# Nanobody design against a Stenotrophomonas DUF3304 domain-containing protein

Target sequence: MSLTIGVANYSDDGLGTVFINDAWAGAMRARASGNAATCCVTLPRLWHPGLKVTVVYRTSSMFLKDPSSYVERDVPVARYRPFLDGFIYFMYFPDDQVRVVATPYFPGYPKFQYDIEFASRERDQERVTKFLLQTLPKEVHE

Starting nanobody, numbered sequentially along the chain: DVQLVESGGGLVQPGGSLRLSCAASESDFMFISWAWYRQGPGEQRELVAVIRAKGRTNYADSVKGRFTISRDNAKNMVYLLMSNLRPEDTAVYYCNRYNGGPWGQGTQVTVSS

Backbone model:
């Protein structure tokens, strides 16, 4: 299935660029979220244990220290039930923590699986950050 | 807009070596995983080797220990060094993003005595 790409930045650092499985997801200012203009990431219809994507990203702080620096990580995709169309979100948190979610729902839609609030300067993000980091699967070291 | 130009193929004897090159006109080259694929006569295109943005590599079992993928981020080049070639390595070889994109013309490799 082919998923529209989104980014949610729950940190005080900017994201200069983000890629999910070689697809450009764009940039994202601190404490902000949105969908990329570009299509798409392909995931299997049936989720399986060990399903992951490769993300490549660089924060504003990383760029200022070393313009050639960037991070590559394999990030597990949170379990999902089969769906036809939807979204994949790269979520960035303080202390260089990352999460990835695939969902058929717009964020804020009633019964959205993780009750995700998007990053915003206008909201207290501490509660949301704690919930998401506790709920969504961490990067698995290989 | 991505353009891929494969080169370096040719006719070689069994046990021989070739180095394939791929020029990719891609501004985001350094952030992308690149791969070599091949398609033999009457076969489906198959993955041969992958090199990730930070240099981690993976190989198909049939080529492990014989082929080496590499990249040059300054020149936007991907390479495949093929050693100890066998007749079953005969195919058209293609480079591309690991996670897909438009295909180039490929470069023919023929291993024959």

All structures and binding outcomes here are computed predictions, not measurements.

## Design 1: F31H

The binder with F31H is predicted to fall far below the parent sequence, the best design so far. In CDR1, F31 packs against target T17, F19, V56 and Y70, whereas the histidine variant has no reliable pose. This largely hydrophobic patch probably suits a smaller, more polar ring poorly.

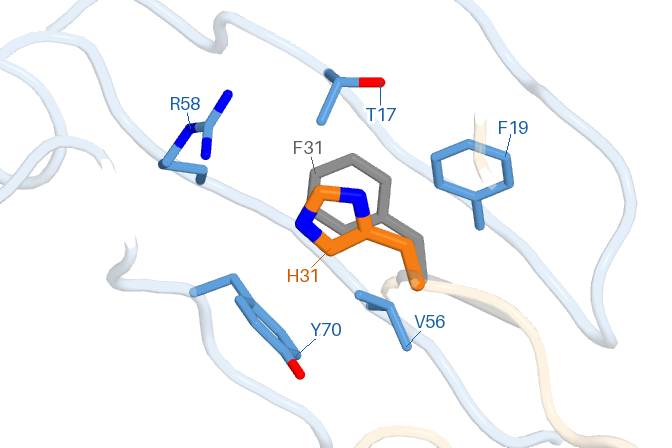
F31H overlaid on the parent's pose near target F19, V56 and Y70, with the old side chain gray, the new one orange and target residues blue. Each close-up shows one of several predicted models, with close polar atoms joined by dashes; the text follows the consensus of the predictions, so the two can differ.

## Design 2: I32F

For I32F, the predicted consequence for complex formation is a large loss. Binder I32, also in CDR1, rests against target D22, and with phenylalanine no dependable complex emerges. The rigid ring may be too bulky here.

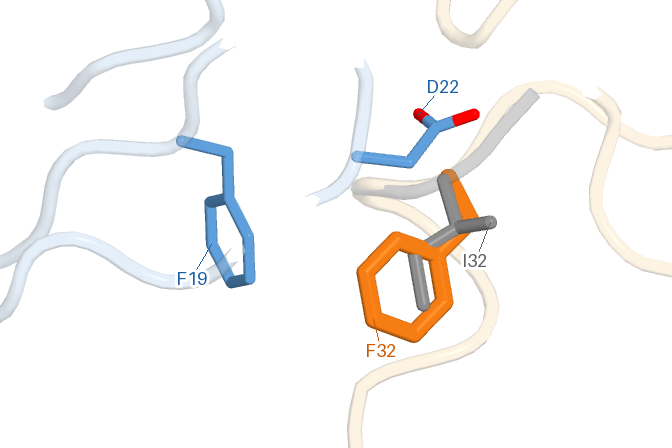
I32F beside target F19 and D22.

## Design 3: S33R

If the binder acquires S33R, the complex is expected to be more stable. In CDR1, S33 offers only a backbone hydrogen bond to target D22. Arginine keeps it, adds a salt bridge to D22, hydrogen-bonds to target N21 and T54, and packs against D22 and T54.

Its reach and positive charge appear to outweigh two lost hydrogen bonds, from the binder's M30 backbone to target Y70 and from binder N99 to target D22. S33R joins the parent sequence.

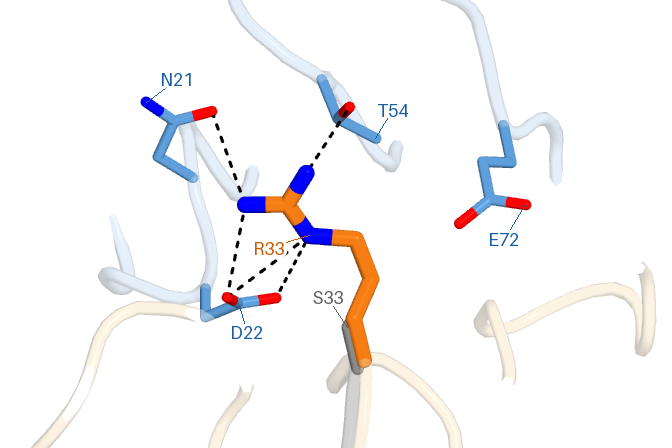
S33R with target N21, D22 and T54.

## Design 4: R52N

The R52N binder is predicted to underperform the parent sequence by a wide margin. In CDR2, R52 packs against target E72 and forms salt bridges with both E72 and D74. Asparagine yields no reliable pose, perhaps because it is too short to replace either the packing or the ion pairs.

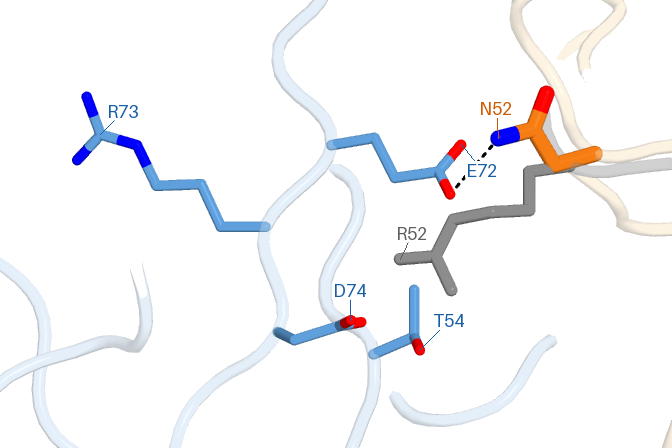
R52N near target E72 and D74.

## Design 5: I32R+R52K

The modelled effect of I32R+R52K on complex formation is a severe loss. In the parent, I32 contacts target F19 and D22, while R52 pairs with target E72 and D74. The variant cannot be placed with confidence. Lysine preserves the charge at 52 and arginine introduces one at 32, but their effects cannot be separated.

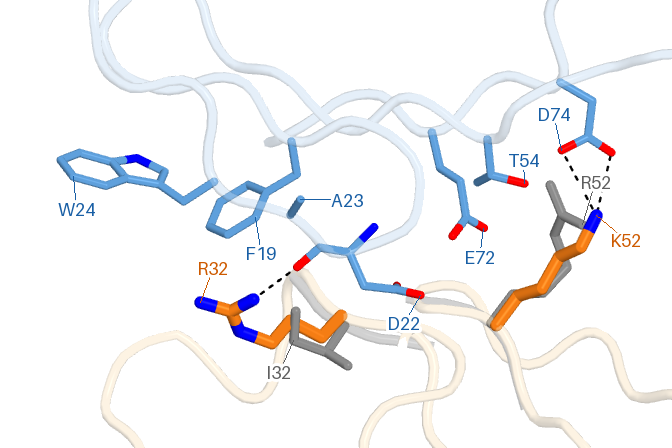
I32R+R52K with target F19, D22, E72 and D74.

## Design 6: F31D+R52E

With F31D+R52E, the complex is expected to be far less stable, and its pose is uncertain. Aspartate replaces the ring lying against target F19, V56 and Y70, and glutamate puts negative charge where arginine paired with target E72 and D74. Burying a charge or repelling those acids could each account for the result.

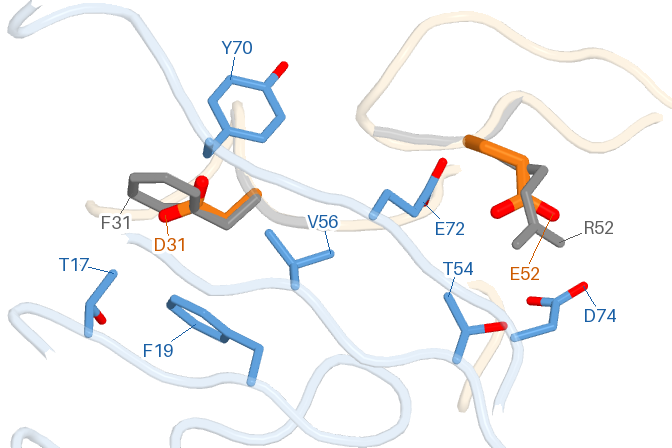
F31D+R52E overlaid on the parent's pose near target F19, V56, Y70, E72 and D74.

## Design 7: N99H

The binder carrying N99H is predicted to roughly match the parent sequence. In CDR3, N99 packs against target N21 and D22 and hydrogen-bonds to the backbone of N21. Histidine loses that bond and the D22 packing but gains a hydrogen bond to D22, while both residues bond to D22 through their own backbone. The exchange looks even, and the parent keeps N99.

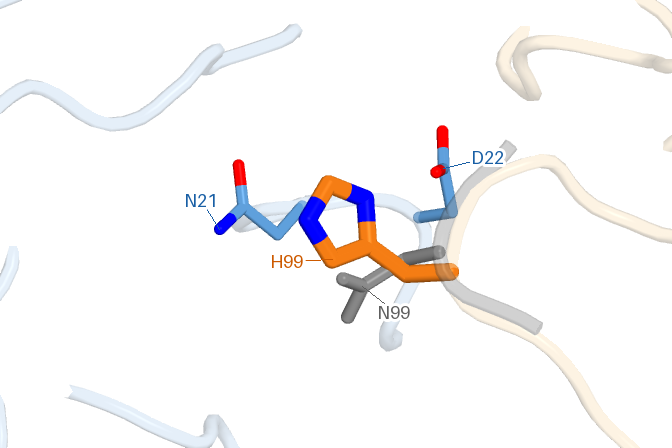
N99H beside target N21 and D22.

## Design 8: Y98E

For complex formation, Y98E means a predicted loss. Both tyrosine and glutamate at this CDR3 position only graze target D22, but binder R33 loses its hydrogen bond to target N21. A negative charge near D22 may unsettle the surrounding polar network.

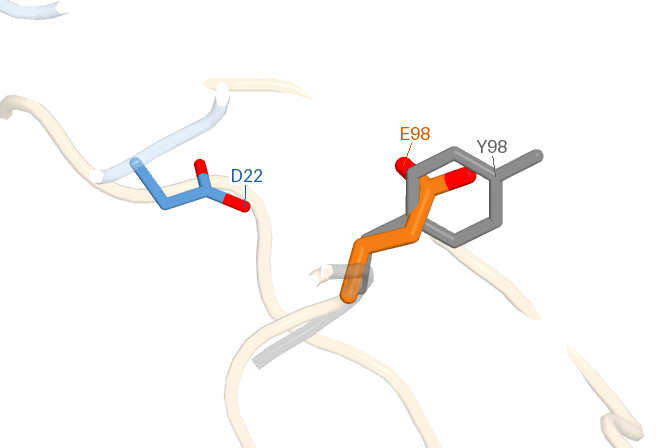
Y98E near target D22.

## Design 9: Y98L

Should the binder take on Y98L, the complex is expected to be about as stable as before. Leucine also makes little contact with target D22, and binder R97 gains packing against that residue. Position 98 apparently needs no aromatic ring, and charge may explain why glutamate fares worse. The parent retains Y98.

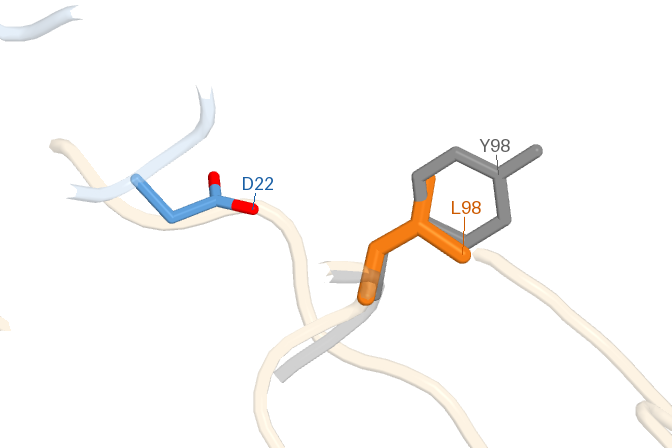
Y98L near target D22.

## Design 10: R97H

The R97H binder is predicted to trail the parent sequence. In CDR3, R97 hydrogen-bonds to the backbone of target D22. Histidine merely packs against D22, and binder N99 loses its own packing there. A long, positively charged side chain may suit this acidic neighborhood better than a short, mostly neutral ring.

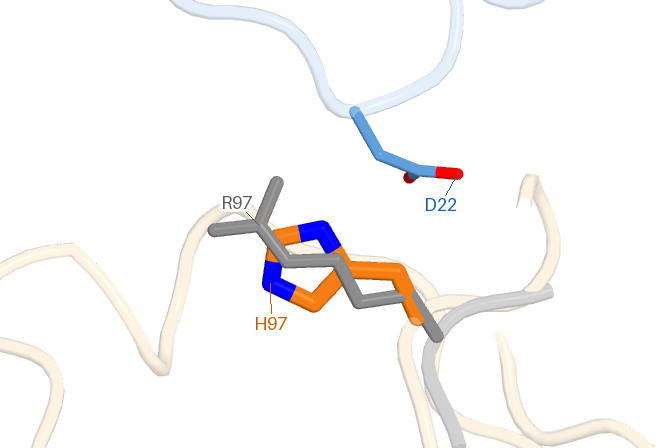
R97H beside target D22.

## Design 11: R52Y+R97K

The computed consequence of R52Y+R97K is a gain in complex formation. Tyrosine gives up the salt bridges to target E72 and D74 and packs against target T54 and E72. Lysine stays positive but lacks arginine's hydrogen bond to the target D22 backbone, making only marginal contact. Binder F31 also loses contact with target T17.

The salt bridges at 52 therefore seem dispensable, perhaps because a broad ring covers this strand surface well. Neither replacement is tested alone, so the credit belongs to the pair, and both enter the parent sequence.

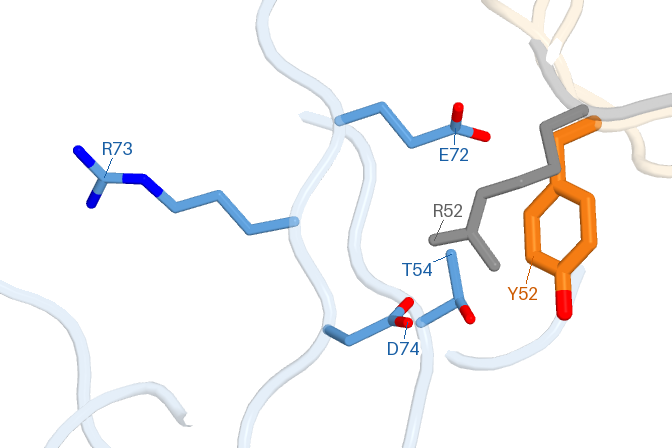
R52Y with target T54, E72 and D74.

## Design 12: A53F

Once the binder has A53F, the complex is expected to be much less stable. In CDR2, the A53 backbone hydrogen-bonds to target Y70 and E72. Phenylalanine packs against target V56, Y70 and E72 but keeps only the bond to E72.

Meanwhile, binder M30, F31 and I32 lose contact with target Y70, V56 and F19, respectively. The ring seems to crowd out CDR1, showing how new contacts can cost more than they bring.

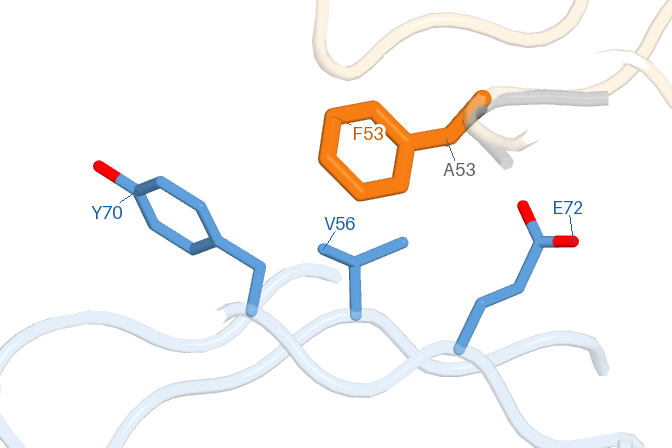
A53F among target V56, Y70 and E72.

## Design 13: I32F+R33Y

The binder with I32F+R33Y is predicted to do far worse than the parent sequence, and has no trustworthy pose. The replacements remove isoleucine's packing on target F19 and D22 and arginine's network with target N21, D22 and T54. Tyrosine cannot form the salt bridge, but I32F alone was already very unfavorable in the starting sequence, so the share due to R33Y is unknown.

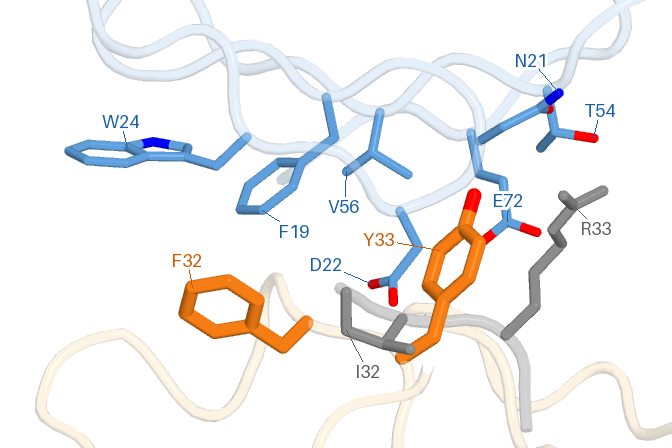
I32F+R33Y with target F19, N21, D22 and T54.

## Design 14: I32N+Y52H

For I32N+Y52H, the prediction is a large loss in complex formation, with no credible pose. Polar asparagine replaces the isoleucine against target F19 and D22, and a smaller ring replaces the tyrosine against target T54 and E72. Both could weaken packing, and neither is isolated.

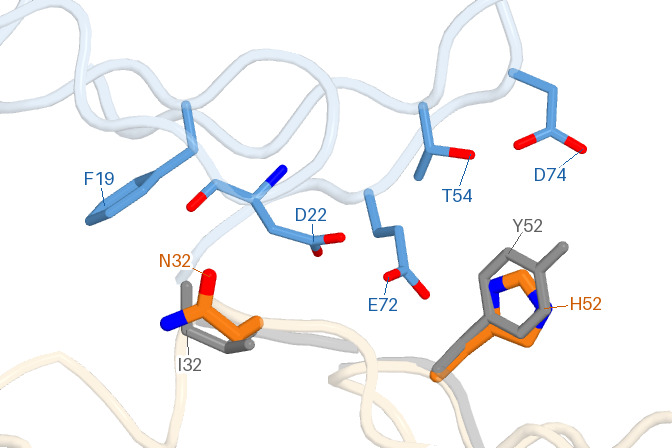
I32N+Y52H overlaid on the parent's pose near target F19, D22, T54 and E72.

## Design 15: I32R

Assuming the binder acquires I32R, the complex is expected to be less stable. Arginine still packs against target F19 and D22 and adds a hydrogen bond to the D22 backbone, so the contacts do not explain the decline.

The loss is milder than with I32R+R52K. This hints that R52K contributed there, although the two designs have different parents.

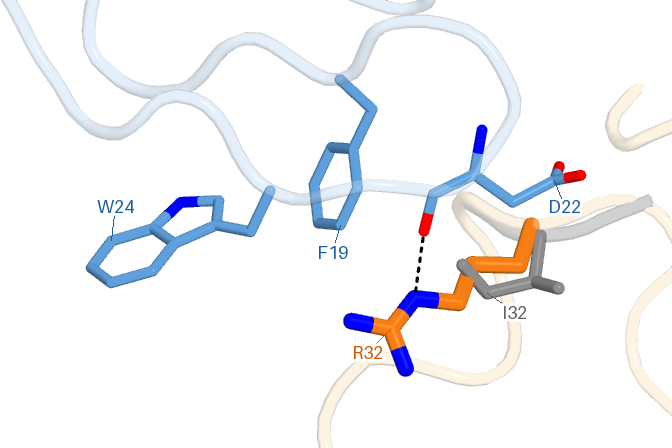
I32R beside target F19 and D22.

## The resulting sequence

The best design overall is design 11, which carries S33R+R52Y+R97K. It is predicted to bind far better than the starting nanobody, and its interface is modelled with confidence.

Final sequence: DVQLVESGGGLVQPGGSLRLSCAASESDFMFIRWAWYRQGPGEQRELVAVIYAKGRTNYADSVKGRFTISRDNAKNMVYLLMSNLRPEDTAVYYCNKYNGGPWGQGTQVTVSS

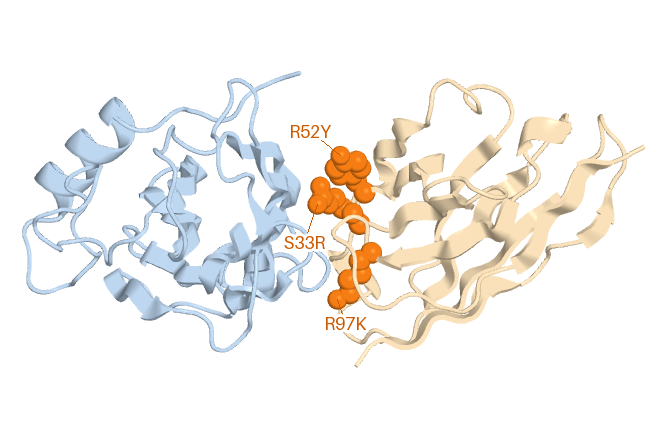
The final complex, with the target pale blue, the binder pale orange and the side chains of S33R, R52Y and R97K as orange spheres.

## What this target wants from a binder

At the target's F19, V56 and Y70 patch, the predictions favor hydrophobic packing: phenylalanine at binder position 31, flanked by M30 and the compact, branched I32. Around target N21, D22 and T54, they favor arginine at binder 33, whose reach and charge support several polar contacts.

Along the target strands, binder 52 appears to need a large side chain that packs against target E72. Arginine serves, and tyrosine does better when accompanied by R97K. Binder 53 is best kept small, with its backbone and that of binder K54 hydrogen-bonding to the target, while binder R56 supplies a salt bridge to target D74.

In CDR3, the predictions favor a long, positive side chain at 97, and accept tyrosine or leucine at 98 and asparagine or histidine at 99. They argue against polar residues at 31, bulky ones at 32 or 53, short ones at 52, and added negative charge near the target's acidic residues.